# Supplementary Note: Stepwise Edits to a Nanobody Against a Nucleotidyl Transferase Domain

## The surface and the starting design

The surface covered by the binder combines two kinds of chemistry. One part is acidic, with Asp42, Asp44 and Asp76 close together. The other is largely greasy: Leu57, Leu60 and Ile61 lie along a helix that continues to Lys64 and His65, while Val77, Val78, Gly82 and Met87 form a neighbouring patch. The target is a polymerase nucleotidyl transferase domain-containing protein from Rhodospirillales, and the chain used may be one domain of it. In this family, clustered acidic residues typically hold the metal ions used in catalysis.

Target sequence: MATALQLPAGVSAEDIKALASRYGASNLRVFGSRATGRARPDSDLDLLVELEPGRDLFDLIELKHALEERTGAAVDVVTERGLSPYMRDGILQSARSL

The binder is a nanobody, a single antibody domain that reaches its target mainly through three loops, CDR1, CDR2 and CDR3. Residues are numbered sequentially along each chain.

Starting binder sequence: QVQLVESGGGLVQAGGSLRLSCAASRRTLVISDMAWFRQAPGKEREFVAKIRWIIGRTTYGDSVKGRFTISRDKGKNTVYLQMDSLKPEDTAVYYCAARAVGVAGGGEEDYGYWGQGTQVTVSS

Predicted complex (target, then binder):
Amino acid sequence: MATALQLPAGVSAEDIKALASRYGASNLRVFGSRATGRARPDSDLDLLVELEPGRDLFDLIELKHALEERTGAAVDVVTERGLSPYMRDGILQSARSL
Amino acid sequence: QVQLVESGGGLVQAGGSLRLSCAASRRTLVISDMAWFRQAPGKEREFVAKIRWIIGRTTYGDSVKGRFTISRDKGKNTVYLQMDSLKPEDTAVYYCAARAVGVAGGGEEDYGYWGQGTQVTVSS
Repeated sequence: MATALQLPAGVSAEDIKALASRYGASNLRVFGSRATGRARPDSDLDLLVELEPGRDLFDLIELKHALEERTGAAVDVVTERGLSPYMRDGILQSARSL
Repeated sequence: QVQLVESGGGLVQAGGSLRLSCAASRRTLVISDMAWFRQAPGKEREFVAKIRWIIGRTTYGDSVKGRFTISRDKGKNTVYLQMDSLKPEDTAVYYCAARAVGVAGGGEEDYGYWGQGTQVTVSS
């Protein structure tokens, strides 16, 4: 049985990538339960992103808000620098590209 | 910087109710979620409840499900914990905490802003 990436209903990977590019975010990867196939409908959407040089926390905040409006799900958007050292390897191992 | 101030603690009889408040002073746009933790004497700090700041989704620790309710008022930058059917085992210092946007994880160590705590004592 193929394991599909579990995105919130009504949104495609292309929708998320297009929205993210407007805020200078690229190389989007999903982690957490939606990447491991254990998501429930109310699971968070956990995204790891890369930001263009010159982008900052306000761009992450705006992207998070835009994604929550688009998807209706709780969204966490992080960069590699924002990962806890203790969780970094586990998150990077499980993350899946959009 | 976000400052968190708890209020509403006190002494209450078993079976009673109490409502805690936690006011955030500024910059709530930088907050992903707010949570309550508690610590009884001689015990490790325990997760009680959290609420996602914008979308409002709630999560509860197993020991308080069905008895406690977390809510927030975005206009007042305040989160509340309604505690019903209180038991002596609920006696603890209750801490308000907040996790910033951009910080992954949901463990206690991922909360970067903490209040000073408010004592709740439930007498039998």

Structures and outcomes here are all computed; they reflect predicted interface quality, and no experiment stands behind them.

In the starting model, binder Arg52 and Arg57 (CDR2) and Arg99 (CDR3) form salt bridges in the acidic patch. Ser32 (CDR1) hydrogen-bonds with Asp76. Val30 (CDR1) and Val101 (CDR3) cover the greasy helix, Ile54 (CDR2) rests on His65, and Ile55 (CDR2) on Ala74. This is the first working design. Each step edits the working design of that moment, and its edits are carried forward only if predicted binding improves.

## Leu29→Ile, Ser32→Gly and Val103→Tyr

This step makes two edits in CDR1 and one in CDR3, and the variant is predicted to bind more weakly. The working design stays as it was. Leu29 makes only light contact with Ile61 and His65, and Val103 only grazes Val78 and Gly82. Ser32 has the more specific role, its hydrogen bond with Asp76. Glycine has no side chain to replace that bond, which may contribute to the loss, but the three edits cannot be separated. The model gives no dependable view of the new contacts.

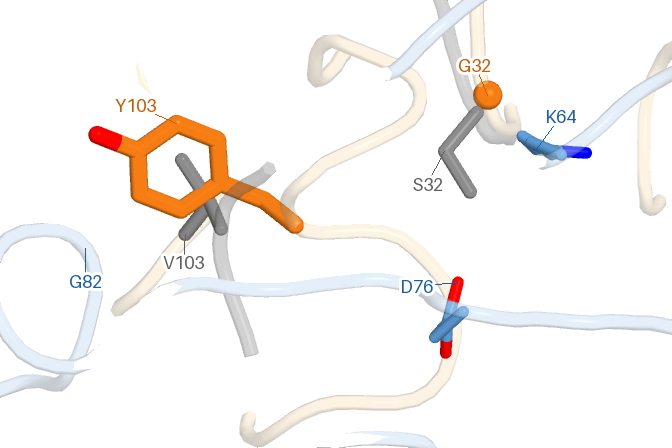
Val103→Tyr and Ser32→Gly laid onto the earlier design's pose, with the old side chains gray, the new ones orange and target residues Lys64, Asp76 and Gly82 blue. Only one of the repeated predictions is pictured each time, with dashes for its possible hydrogen bonds; the text goes by what most predictions agree on, which may be fewer bonds.

## Arg52→Lys, Ile55→Val and Gly105→Tyr

With two edits in CDR2 and one in CDR3, this step brings a large predicted loss, and none of them is kept. Arg52 forms salt bridges with Asp44 and Asp76, hydrogen-bonds to the backbone of Val75 and lies against Ala74, all despite having Lys64 nearby. Lysine keeps the positive charge but has a smaller polar group, so it may not serve all these partners. Ile55→Val trims a contact with Ala74, and Gly105→Tyr adds bulk near Met87. Which edit does the damage is unresolved.

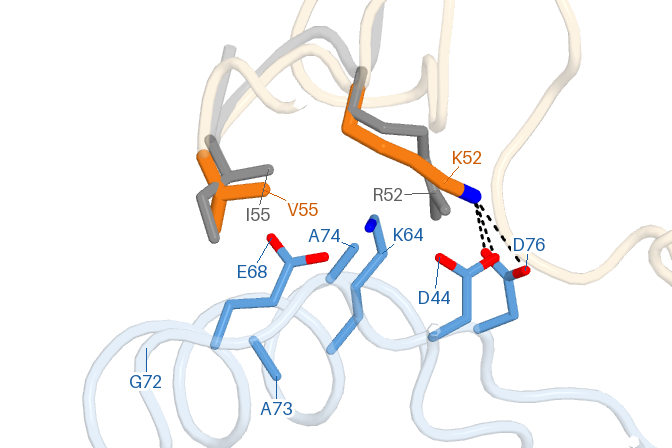
Arg52→Lys and Ile55→Val, with target residues Asp44, Lys64, Glu68, Gly72, Ala73, Ala74 and Asp76.

## Ser32→Ile, Arg57→Gly and Val101→Ile

One edit falls in each CDR, and predicted binding is greatly reduced. The working design is unchanged. Ser32 and Arg57 both serve the acidic patch: the first hydrogen-bonds with Asp76, while the second forms a salt bridge with Asp44 and hydrogen-bonds to the backbone of Asp42. Isoleucine and glycine offer neither a charge nor a polar side chain, a likely handicap here. Val101→Ile is a milder change, adding a little bulk against Leu57, Leu60, Ile61 and Lys64. No reliable complex is predicted from which to apportion the loss.

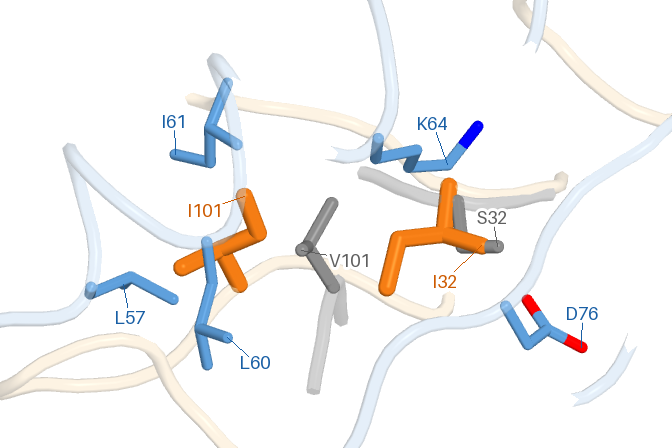
Val101→Ile and Ser32→Ile laid onto the earlier design's pose, with target residues Leu57, Leu60, Ile61, Lys64 and Asp76.

## Leu29→Phe, Arg57→Asp and Gly102→Asn

This combination of one edit per CDR is predicted to bind far more weakly, so the working design stands. Arg57→Asp reverses the charge of a residue that pairs with Asp44 and sits beside Asp42. Repulsion between like charges is a reasonable suspect. The other two edits enlarge side chains at lightly touching positions: Leu29 near Ile61 and His65, and Gly102 near Leu60, Val77, Val78 and Gly82. Their share of the loss is unknown.

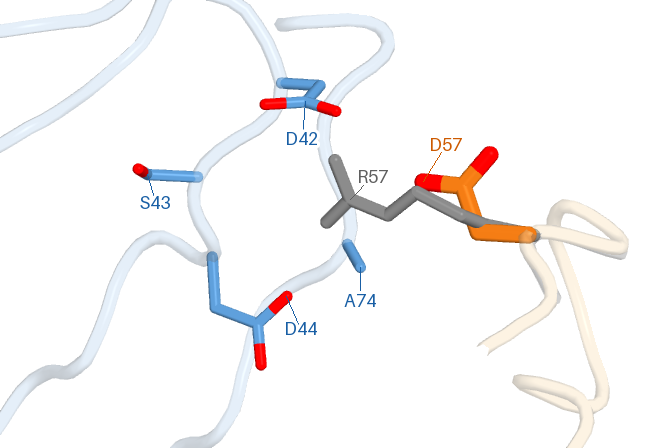
Arg57→Asp laid onto the earlier design's pose, with target residues Asp42, Ser43, Asp44 and Ala74.

## Ser32→Ala

Here a single CDR1 edit is tested alone, and it gives a predicted loss. The serine is retained. Ser32 hydrogen-bonds with Asp76, whereas alanine is similar in size but has no hydroxyl group. The missing polar group is therefore the probable reason, although the variant's own contacts cannot be read with confidence.

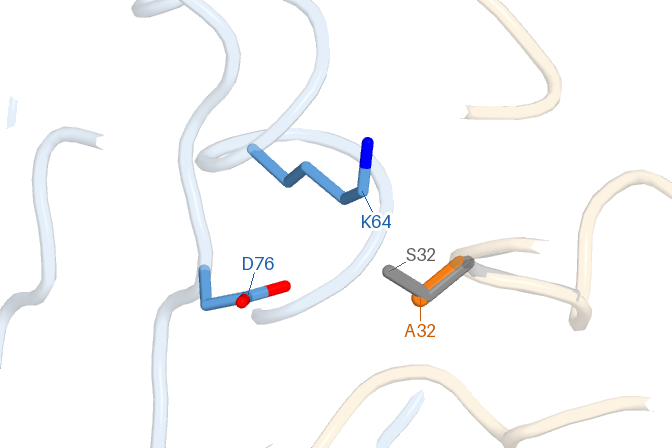
Ser32→Ala, with target residues Lys64 and Asp76.

## Leu29→Ala, Gly105→Asp and Asp110→Ala

One CDR1 edit and two CDR3 edits bring a predicted gain, and all three are carried forward. The contacts do not explain it. Ala29 keeps only a slight touch on Ile61, Asp105 places a negative charge near the like-charged Asp44, and residue 110 has no steady target contact before or after. The gain belongs to the set, and no single edit can claim it.

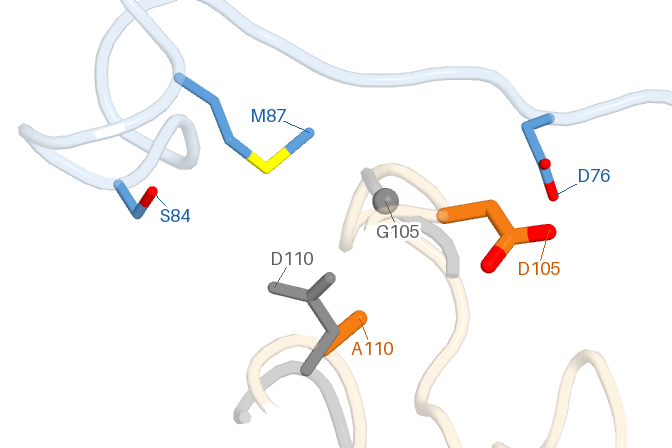
Gly105→Asp and Asp110→Ala, with target residues Asp76, Ser84 and Met87.

## Ser32→Arg, Gly102→Ser and Asp105→Asn

This step edits CDR1 once and CDR3 twice, and the result is a large predicted loss. The working design keeps Ser32, Gly102 and Asp105. Arginine could in principle attract Asp76, but it is far bulkier than the serine that hydrogen-bonds there, and Lys64 is close by. Poor fit is one possible reason. Gly102→Ser also adds size at a tight spot, while Asp105→Asn removes a negative charge near Asp44. With no trustworthy pose, the three effects stay entangled.

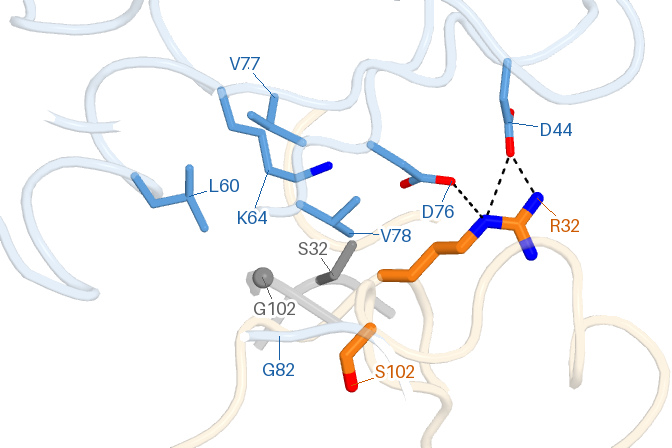
Ser32→Arg and Gly102→Ser, with target residues Asp44, Leu60, Lys64, Asp76, Val77, Val78 and Gly82.

## Val30→Thr, Ser32→Arg and Asp105→Ser

Two neighbouring CDR1 edits join one in CDR3, and predicted binding again falls by a large margin. Nothing is carried forward. Val30 lies lightly against Leu57 and Ile61, where threonine's polar hydroxyl suits the greasy surroundings less well. Ser32→Arg again replaces a small hydrogen-bonding residue with a long charged one, and Asp105→Ser removes a charge near Asp44. The individual contributions are not isolated.

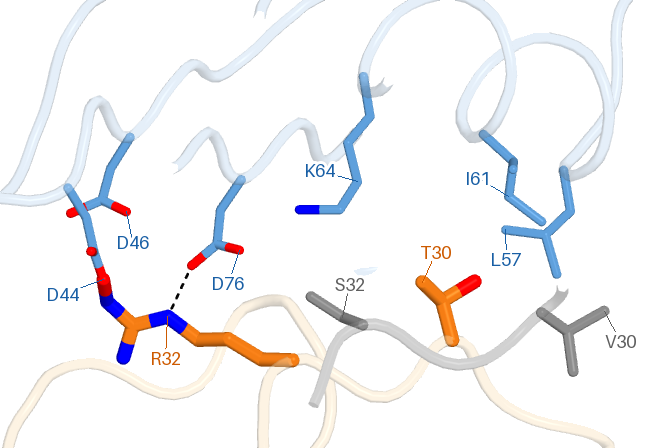
Ser32→Arg and Val30→Thr, with target residues Asp44, Asp46, Leu57, Ile61, Lys64 and Asp76.

## Ile55→Phe, Arg57→Asn and Gly102→Arg

Two CDR2 edits and one CDR3 edit are predicted to weaken binding severely, leaving the working design in place. Arg57 now hydrogen-bonds to the backbone of Asp42 and Gly72. Asparagine is shorter and uncharged, so it is less suited to this acidic area. Gly102→Arg puts a large charged side chain beside Leu60, Val77, Val78 and Gly82, and Ile55→Phe enlarges a residue resting on Ala73 and Ala74. Any of these could contribute.

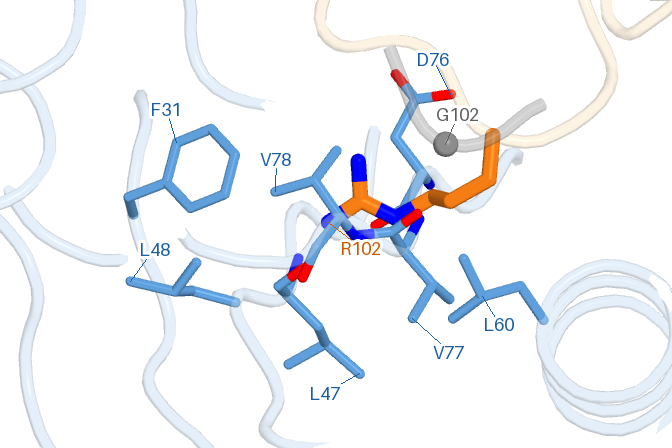
Gly102→Arg laid onto the earlier design's pose, with target residues Phe31, Leu47, Leu48, Leu60, Asp76, Val77 and Val78.

## Ala29→Leu, Asp105→Leu and Glu109→Val

The first edit restores the starting residue in CDR1, while the other two replace acids in CDR3 with greasy side chains. Predicted binding is much reduced, and the edits are dropped. Ala29 only brushes Ile61, Asp105 sits near the like-charged Asp44, and Glu109 lightly meets Tyr86. Removing Asp105 should ease a repulsion, so charge near Asp44 does not account for the result. These contacts leave the loss unexplained.

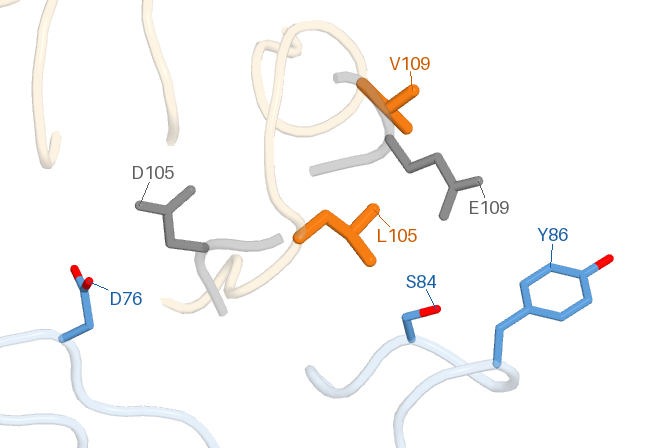
Asp105→Leu and Glu109→Val, with target residues Asp76, Ser84 and Tyr86.

## Ala29→Trp, Val103→Trp and Ala104→Arg

All three edits, one in CDR1 and two in CDR3, install much larger side chains, and the outcome is a large predicted loss. The working design does not change. Ala29 and Val103 make only light contacts, with Ile61 and Val78 respectively, while Ala104 sits against Phe31. Crowding is a plausible cause, and arginine also brings charge to a greasy contact. No settled complex emerges to show which edit matters most.

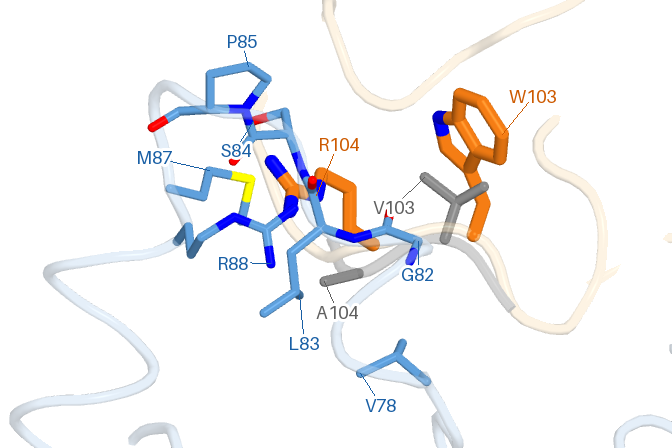
Ala104→Arg and Val103→Trp laid onto the earlier design's pose, with target residues Val78, Gly82, Leu83, Ser84, Pro85, Met87 and Arg88.

## Ala104→Pro

This lone CDR3 edit leaves predicted binding essentially unchanged, and alanine is kept. Ala104 touches Phe31; Pro104 touches Phe31 and also Val78, Leu83, Met87 and Ile91. Proline is compact and nonpolar, which fits this greasy patch, yet the wider contact brings no predicted benefit. The contacts alone do not say why.

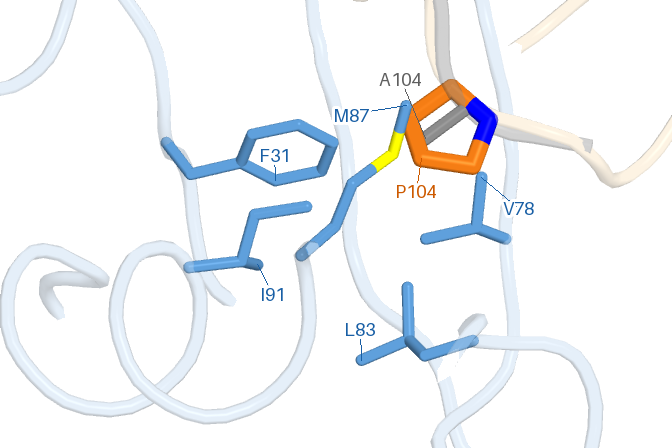
Ala104→Pro, with target residues Phe31, Val78, Leu83, Met87 and Ile91.

## Arg57→Gln, Gly102→Val and Asp105→His

With one edit in CDR2 and two in CDR3, the variant is predicted to bind much more weakly, and the working design remains. Glutamine can still hydrogen-bond, but it lacks the positive charge that Arg57 brings close to Asp42. That missing charge may matter. Gly102→Val adds bulk near Leu60, Val77, Val78 and Gly82, and Asp105→His changes the residue near Asp44. The loss cannot be assigned to one of them.

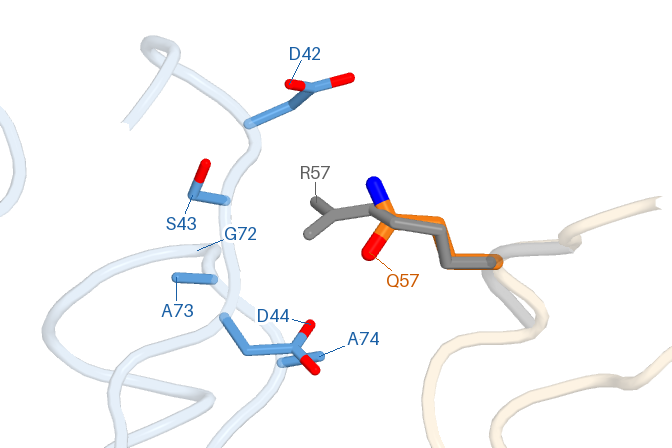
Arg57→Gln laid onto the earlier design's pose, with target residues Asp42, Ser43, Asp44, Gly72, Ala73 and Ala74.

## Arg52→Gln, Arg99→Gly and Asp105→Glu

One CDR2 edit and two CDR3 edits produce a large predicted loss, and none is adopted. Arg52 forms salt bridges with Asp44 and Asp76, and Arg99 forms another with Asp76. Replacing both with uncharged residues removes attraction from the acidic patch, the likeliest reason for the drop. Asp105→Glu keeps a negative charge near Asp44 on a longer side chain. The step does not show which arginine matters more.

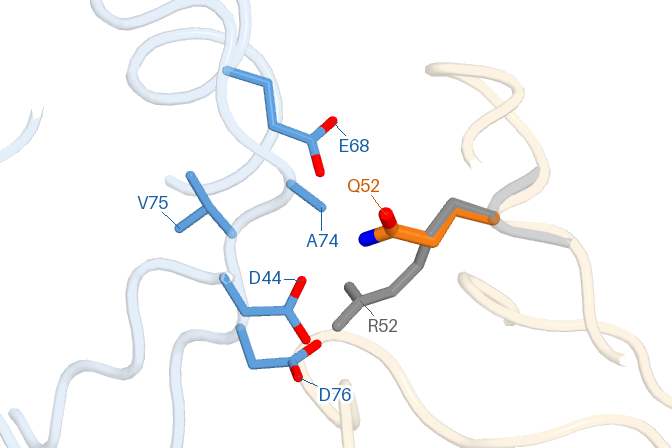
Arg52→Gln laid onto the earlier design's pose, with target residues Asp44, Glu68, Ala74, Val75 and Asp76.

## Ile54→Tyr

Made alone in CDR2, this edit brings a large predicted gain and enters the working design. Ile54 rests on His65 only. Tyr54 keeps that contact, extends over Glu68 and Glu69, and hydrogen-bonds with Glu69. Tyrosine pairs a broad aromatic ring with a polar hydroxyl, which probably suits this mixed stretch of helix better than a purely greasy side chain.

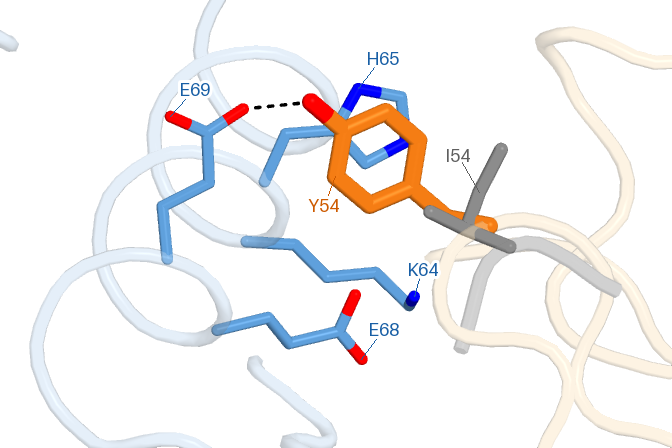
Ile54→Tyr, with target residues Lys64, His65, Glu68 and Glu69.

## Ala29→His, Asp105→Asn and Gly106→Lys

One edit in CDR1 and two adjacent ones in CDR3 give a predicted gain, and all three are carried forward. His29 now lies against Phe58, where Ala29 only brushed Ile61. Asn105 replaces an acid near Asp44 and rests on Met87. Lys106, in place of a glycine that barely met Met87, forms salt bridges with Asp44, Asp46 and Asp76. The hydrogen bond between Ser32 and Asp76 disappears, though Ser32 itself remains. Added positive charge in the acidic patch probably helps, but the edits were not tested separately.

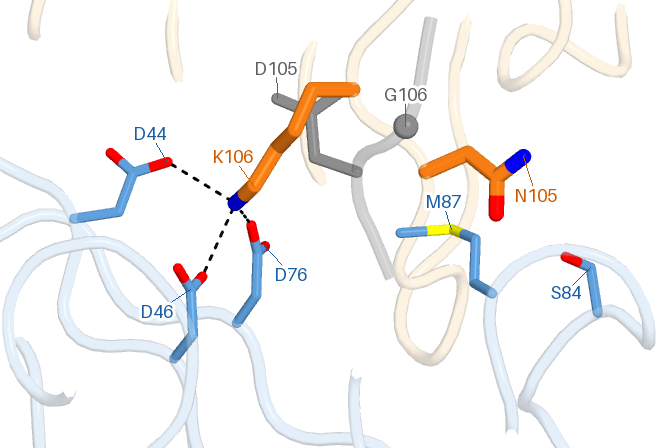
Gly106→Lys and Asp105→Asn, with target residues Asp44, Asp46, Asp76, Ser84 and Met87.

## The final design

The last working design is the best overall, with a large predicted gain over the start. It carries Leu29→His, Ile54→Tyr, Gly105→Asn, Gly106→Lys and Asp110→Ala.

Final binder sequence: QVQLVESGGGLVQAGGSLRLSCAASRRTHVISDMAWFRQAPGKEREFVAKIRWYIGRTTYGDSVKGRFTISRDKGKNTVYLQMDSLKPEDTAVYYCAARAVGVANKGEEAYGYWGQGTQVTVSS

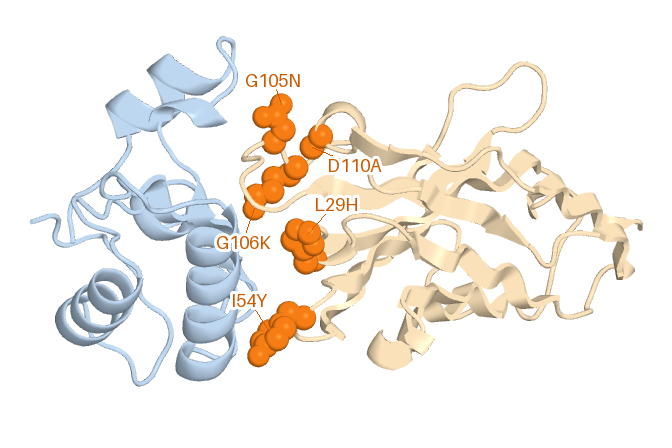
The whole final complex, with the target pale blue, the binder pale orange and the side chains that differ from the start shown as orange spheres.

## What this target wants from a binder

The predictions favor positive charge facing the target's Asp42, Asp44, Asp46 and Asp76. In the final model, binder Arg52, Arg99 and Lys106 form salt bridges there, while Arg57 hydrogen-bonds to the backbone of Asp42 and Gly72. Every replacement tried at Arg52, Arg57 or Arg99 accompanies a large predicted loss, even Arg52→Lys, but always alongside other edits. Keeping these arginines is the cautious choice.

Position 54 gives the clearest lesson, because its edit was made alone: an aromatic side chain with a polar group suits His65 and Glu69. Position 32 favors a small polar residue. Ser32→Ala alone weakens predicted binding in the starting design, and glycine, isoleucine and arginine fare no better in combinations. The final design keeps this serine even without its hydrogen bond.

Along the greasy helix, Val30 and Val101 remain in place, and their replacements appear only in losing combinations. Gly102 is best left small, since all four larger residues tried there accompany large losses. At position 104, a compact nonpolar residue is tolerated; arginine fails, though only in company.

Positions 29 and 105 depend more on context. Histidine and asparagine appear in the final design, yet Asp105→Asn also appears in a losing combination. The predictions favor testing such edits singly before relying on them, and avoiding negative charge at position 57 or several bulky replacements at once.